Interviewer: What surface does the binder cover on this target, a MaoC family dehydratase from Pseudomonadota? These are the starting sequences.

Target: MQAPTYFWEDIDPGFEIETAHHKATTEEIIEFAQEFDPQPFHLDAEAAKDSLLGGLCASGWHICSLSMRLVYDALISKCAAQGSPGIEEVRWRKPLFVEDTVRVKVSVLEKRSSASKPGIGLIRWQWEMLNQNDETISLLTCWIMMSKRPQQMDATSEETA

Starting minibinder: MEELELRRVALMPWKAKGKEVTFVAFKPRRKVNGIKILSFTLYIDEKGSRAKLRLYLKKDGKVVEKSMEAEVSPDYDKISNEEIVKLIEKLLE

Designer: Its strands cover a largely helical patch, where the target's Ile30, Pro40, Phe41 and Leu43 sit among acidic residues such as Glu27, Glu35, Asp44 and Glu46. Every structure and binding outcome here is computed, and none is measured.

Interviewer: Is the binder mutation F23K expected to enhance or reduce affinity?

Designer: It is expected to reduce it. Phe23, on the second strand, rests against the target's Pro40 and Leu43. With lysine, no reliable binding pose emerges, perhaps because a charge suits that nonpolar spot poorly.

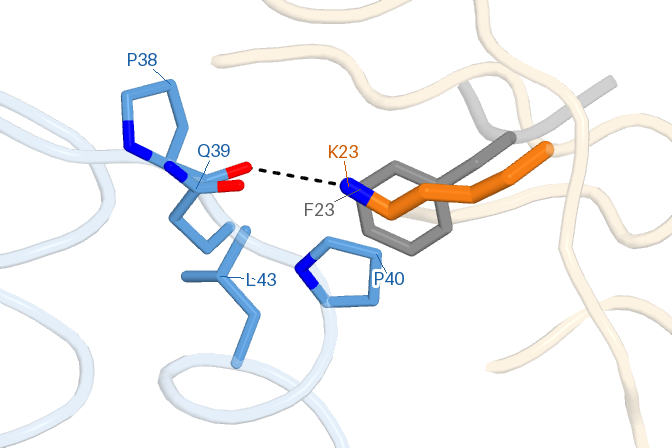
F23K beside target Pro40 and Leu43, with the old side chain gray, the new one orange and target residues blue. Dashes in these pictures mark polar contacts in a single prediction; only those that persist from model to model count as bonds in the text.

Interviewer: Do R7E, W14Y and A25S together sacrifice binding strength?

Designer: No, predicted strength is preserved, though none is carried forward. On the first strand, position 7 loses its salt bridge to target Glu35. Tyr14 keeps tryptophan's contact with target Pro40, trading Phe41 and Ser51 for packing and a backbone hydrogen bond at Ala47. Ser25, like alanine, only grazes target Leu43.

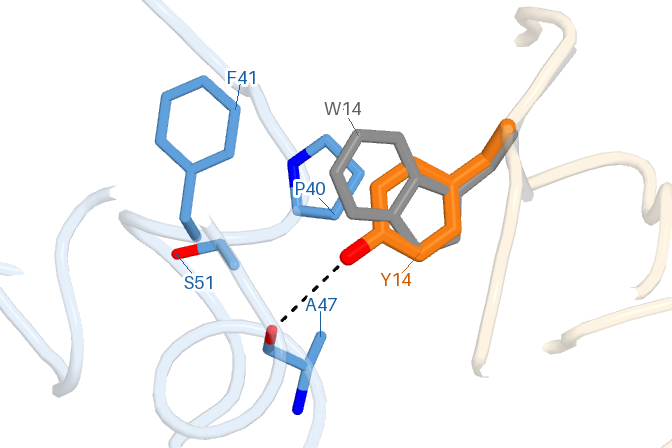
W14Y near target Pro40, Phe41, Ala47 and Ser51.

Interviewer: Describe the change in predicted affinity from F23L with V63L.

Designer: It falls, and the binder's placement becomes uncertain. Leucine stays nonpolar but may not replace the Phe23 ring against target Pro40 and Leu43. However, Val63, which touches target Thr26, also changes, so either could be responsible.

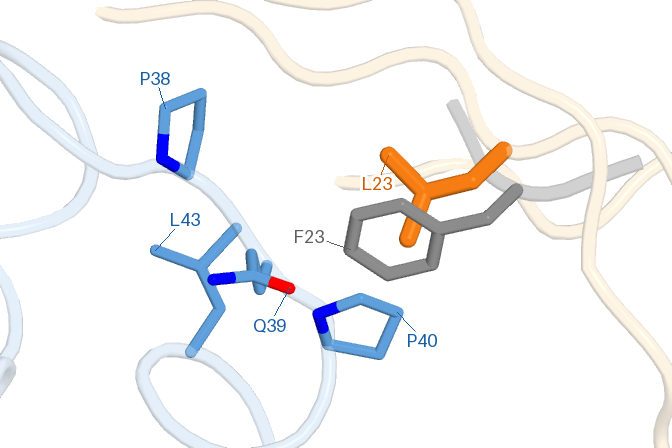
F23L near target Pro40 and Leu43.

Interviewer: Would S39W be worth keeping?

Designer: No, predicted binding declines. Ser39, on the third strand, just brushes target Ile30, Gln34 and Leu43. Tryptophan gives no dependable pose, probably because it is too large for that space.

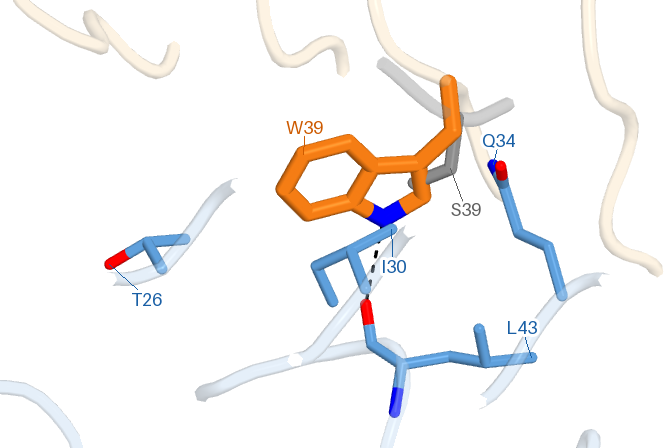
S39W among target Ile30, Gln34 and Leu43.

Interviewer: In your view, is W14F a gain or a loss?

Designer: Seemingly neither in the predictions, so Trp14 stays. Phenylalanine holds on to target Pro40 and meets Ala47 instead of Phe41 and Ser51. A smaller ring appears adequate here.

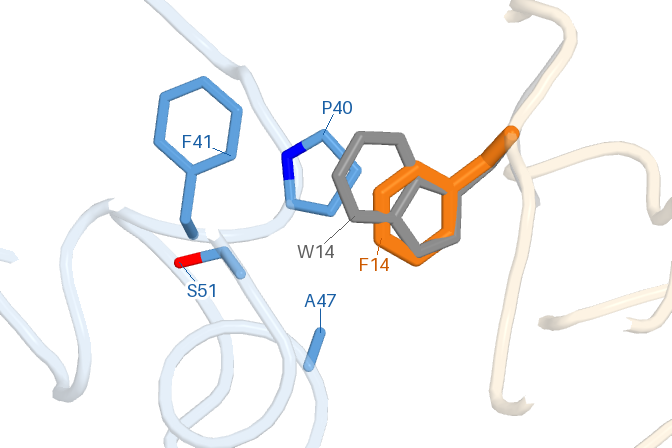
W14F near target Pro40, Phe41 and Ala47.

Interviewer: Quick check on A25V, K27H and Y56V: gain, loss or wash?

Designer: A predicted loss, with no convincing pose. Ala25 hardly meets the target, but Lys27 pairs with its Glu35. Tyr56, on the fourth strand, lies against target Thr26, Ile30 and Asp44, hydrogen bonding to Asp44 and the Ala45 backbone. Valine cannot reproduce that, though the three effects are inseparable.

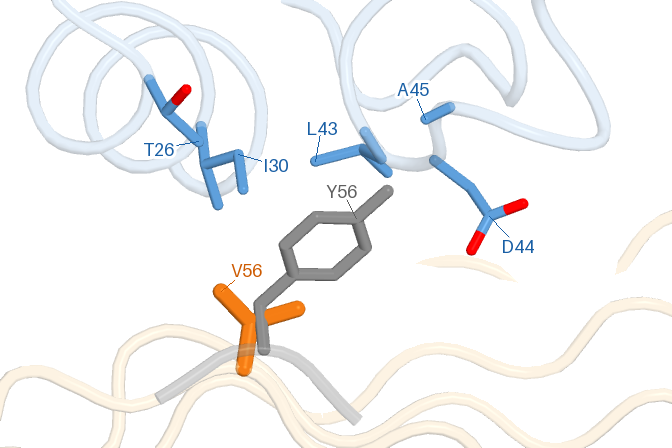
Y56V near target Thr26, Ile30, Asp44 and Ala45.

Interviewer: Is S39V expected to enhance or reduce affinity?

Designer: It is expected to enhance it greatly, and this becomes the working design. Valine packs against target Ile30, which serine scarcely reached. A small branched side chain suits a strand and plausibly fills a gap too tight for tryptophan. Elsewhere, binder Lys27 switches from target Glu35 to Glu31.

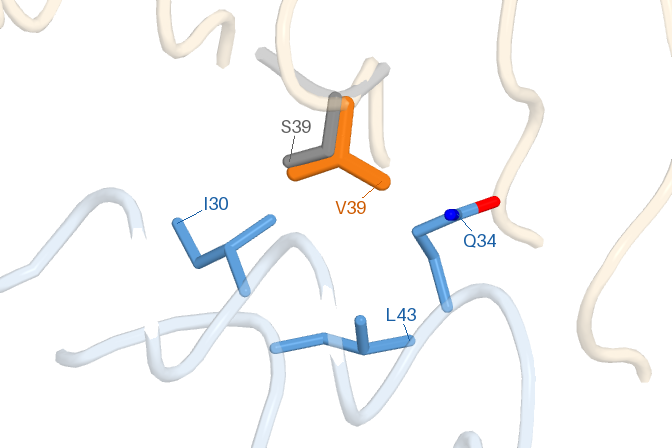
S39V beside target Ile30, Gln34 and Leu43.

Interviewer: Do M12R, K27R and Y56A sacrifice binding strength?

Designer: Yes, in the prediction. Arg12 retains methionine's contact with target Pro40 and adds a hydrogen bond to Gln39, while Arg27 pairs with target Glu35 instead of Glu31. Ala56 loses all the tyrosine's contacts, making it the likeliest cause.

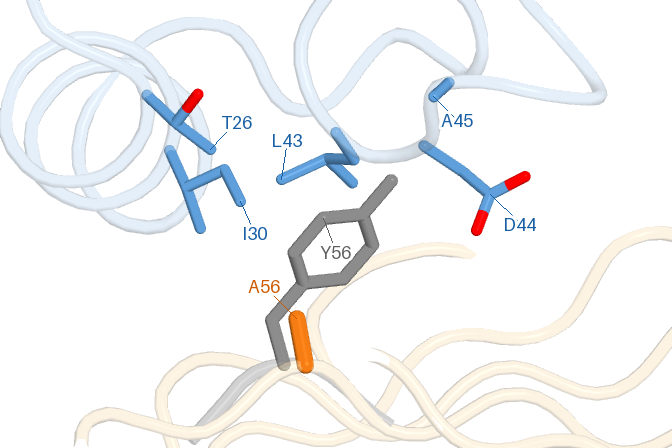
Y56A near target Ile30, Asp44 and Ala45.

Interviewer: How does predicted affinity change with W14Y and K86S?

Designer: It falls. Tyr14 keeps target Pro40 and Ala47 but lets go of Phe41 and Ser51. Position 86, in the binder's helix, has no lasting target contact either way. Smaller rings at 14 were tolerated earlier, so the lost packing is an uncertain explanation.

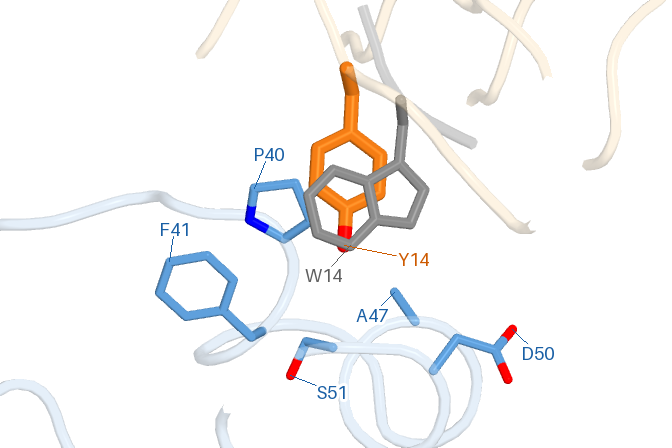
W14Y near target Pro40, Phe41, Ala47 and Ser51.

Interviewer: If R50S were adopted, would it help?

Designer: No, modelled binding declines. Neither residue at this fourth-strand position steadily touches the target. Binder Arg54 and Tyr56 lose some packing, and removing a positive charge might matter against an acidic target, but direct contacts don't explain it.

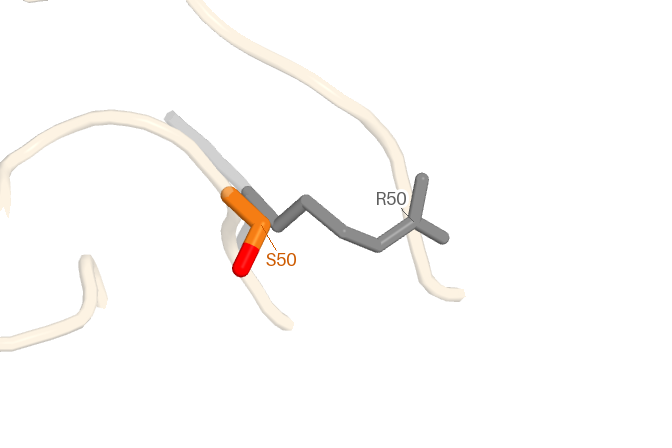
R50S, with no target residue close enough to draw.

Interviewer: Would you call W14Y with E20N a gain or a loss?

Designer: Seemingly a loss, as modelled. Tyr14 now touches only target Pro40, and binder Met12 slips off that proline. Position 20 makes no stable contact before or after. Thinner packing may be responsible, but the tyrosine is not tested alone.

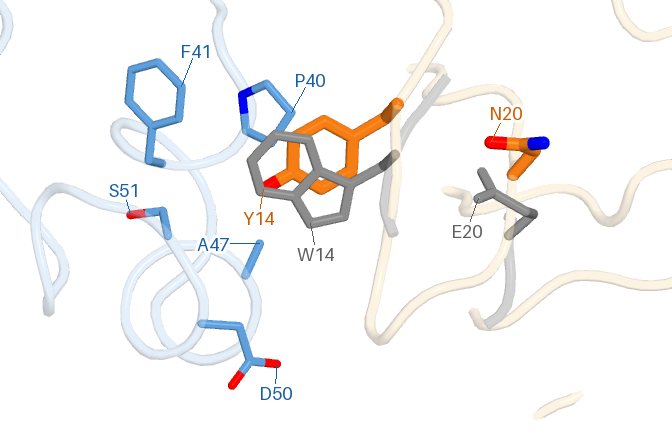
W14Y and E20N, with target Pro40, Phe41 and Ala47.

Interviewer: R7N plus K17N: gain, loss or wash?

Designer: A predicted wash, so neither is kept. Position 7 again gives up target Glu35, which binder Lys27 picks up in place of Glu31. In a loop, Asn17 preserves lysine's backbone hydrogen bond to target Asp50. Neither positive charge seems essential.

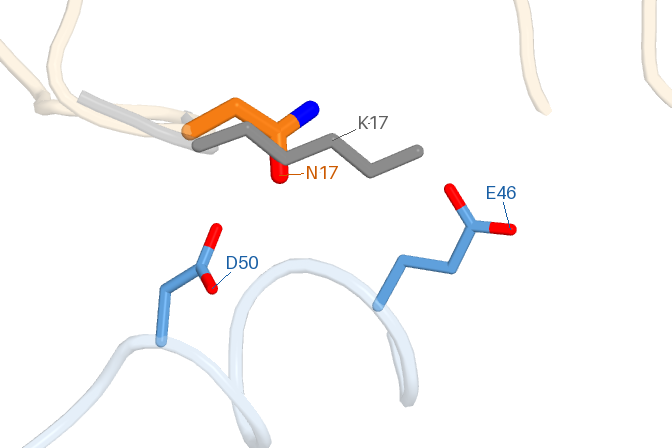
K17N near target Glu46 and Asp50.

Interviewer: Are R29K, T41N and K52I expected to enhance or reduce affinity?

Designer: To enhance it, by prediction, and all three join the working design. On the third strand, Thr41 only skimmed target Asp44, whereas asparagine's amide hydrogen bonds to both Asp44 and the Leu43 backbone. Binder Val39 also reaches that leucine. These gains may outweigh losing the salt bridge from Lys52 to target Glu46, though no mutation is isolated. Position 29 stays out of contact.

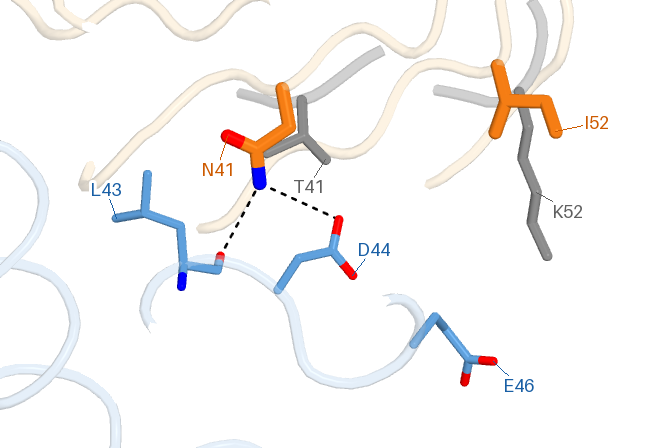
T41N and K52I near target Leu43, Asp44 and Glu46.

Interviewer: Do N41W and Y43L sacrifice binding strength?

Designer: Yes, predicted strength drops sharply. Trp41 still bonds to target Asp44 and reaches Glu46 and Ala47, but loses the Leu43 backbone bond. Leu43 of the binder abandons the tyrosine's contacts with target Asp44 and Ala47. Binder Val39 also leaves target Ile30, suggesting the third strand sits less snugly.

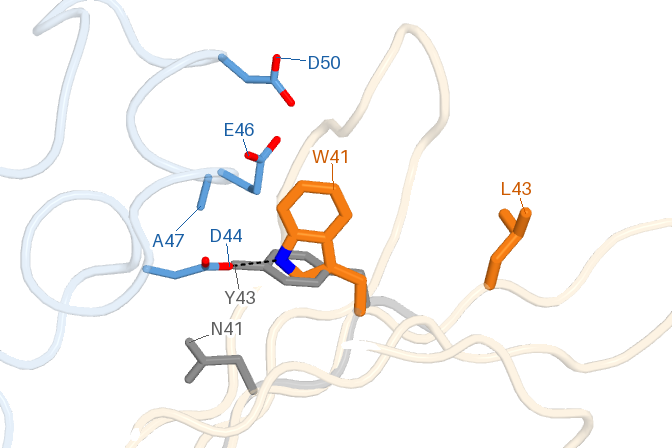
N41W and Y43L near target Asp44, Glu46 and Ala47, with the old binder laid onto the new pose.

Interviewer: Describe the effect of L38V, N41H and Y56R on predicted affinity.

Designer: It falls steeply, and the pose shifts. Val38 loses leucine's packing against target Glu27 and Glu31, and His41 loses the bond to the target's Leu43 backbone. Arg56 trades target Ile30, Asp44 and Ala45 for Thr26 and a salt bridge to Glu27. Charge pairing apparently cannot make up for so much lost fit.

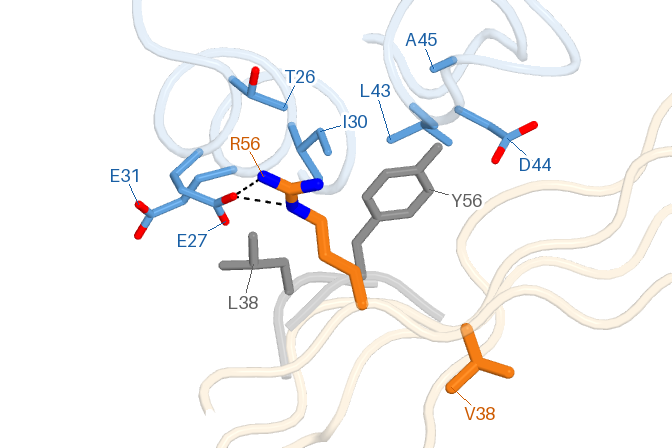
Y56R and L38V near target Glu27, Ile30, Glu31 and Asp44.

Interviewer: Would A16F with Y43F be worth keeping?

Designer: Yes, predicted binding improves, and both enter the working design. Ala16 had no steady contact, but phenylalanine extends from the first strand to target Glu46, Ala47 and Asp50. Even acidic residues offer carbon atoms to pack against. Phe43 gives up the hydrogen bond to target Asp44 yet still lies on Asp44 and Ala47, so the ring seems to matter more than the hydroxyl.

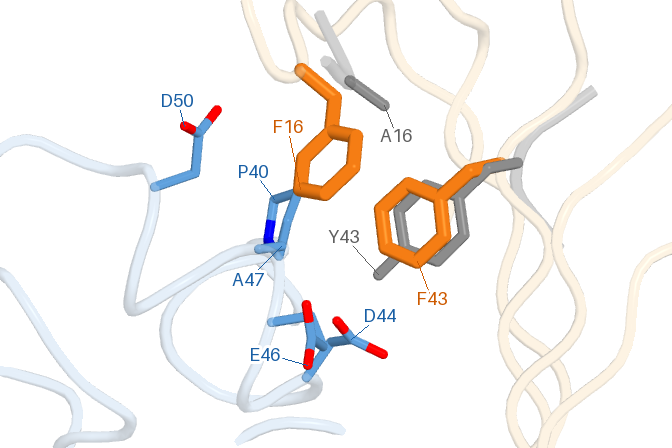
Y43F and A16F near target Asp44, Glu46, Ala47 and Asp50.

Interviewer: Do you see L6I as a gain or a loss?

Designer: Seemingly a gain in the predictions, and the working design takes it. Neither side chain steadily contacts the target. Neighboring Arg7 gains a hydrogen bond to target Gln34, while binder Lys27 loses its own and moves from Glu35 to Glu31. Isoleucine may favor the strand's shape, but the contacts leave the cause unclear.

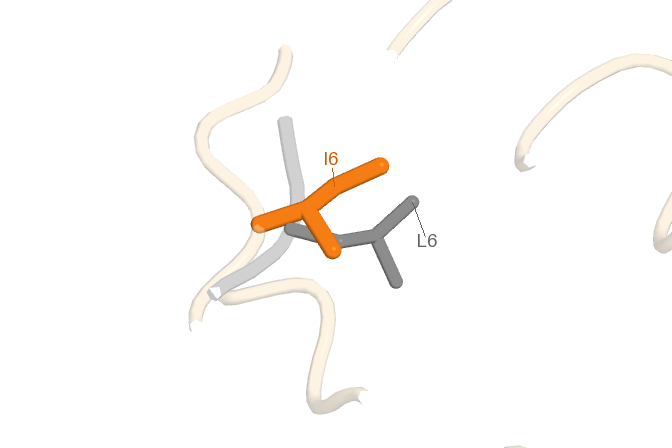
L6I, with no target residue near enough to show.

Interviewer: And F26Y, S49T and I84V: gain, loss or wash?

Designer: A predicted loss. None of these positions has a persistent target contact before or after. Binder Phe16 loses target Asp50 and Lys27 loses Glu31, so the effect is presumably indirect.

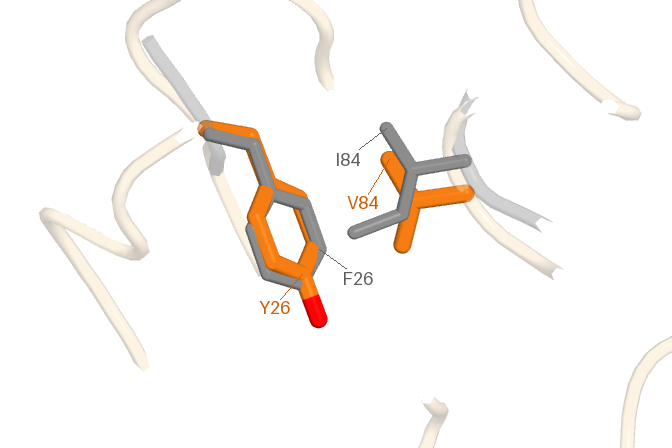
F26Y and I84V, with no target residue close enough to draw.

Interviewer: Which design comes out best overall?

Designer: The one carrying L6I, A16F, R29K, S39V, T41N, Y43F and K52I. It has a confidently modelled interface and is predicted to bind far better than the start.

Its sequence is: MEELEIRRVALMPWKFKGKEVTFVAFKPKRKVNGIKILVFNLFIDEKGSRAILRLYLKKDGKVVEKSMEAEVSPDYDKISNEEIVKLIEKLLE

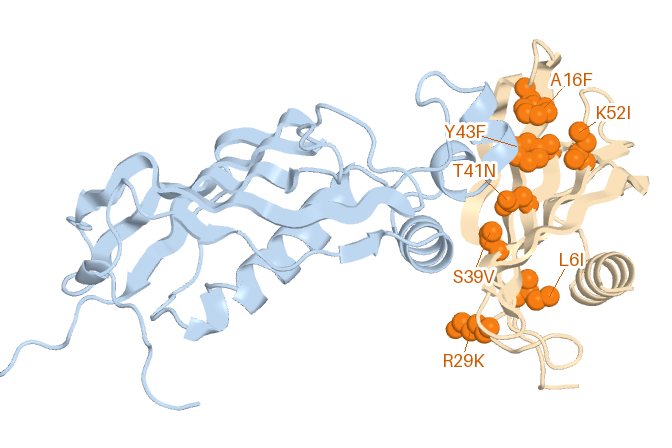
The final complex, with the target pale blue, the binder pale orange and side chains that differ from the start as orange spheres.

Interviewer: What does this target want from a binder?

Designer: The predictions favor closely fitted packing. The clearest case is a small nonpolar residue, Val39, against target Ile30 and Leu43. They also favor binder rings: Phe23 and Trp14 at target Pro40, Phe16 and Phe43 around Ala47, and Tyr56 across Ile30 and Asp44. Asn41 supplies compact hydrogen bonding to the target's Leu43 backbone and Asp44, although the evidence for 16, 41, 43 and 56 comes from combined mutations.

Binder Lys27, Lys36, Arg54 and Lys58 complement the target's acids, while the salt bridges from 7 and 52 appear dispensable. The predictions disfavor lysine at 23, tryptophan at 39, and designs that enlarge 41 or remove the rings at 23, 43 or 56. Positions outside the interface also deserve care, since changing them can move predicted binding either way.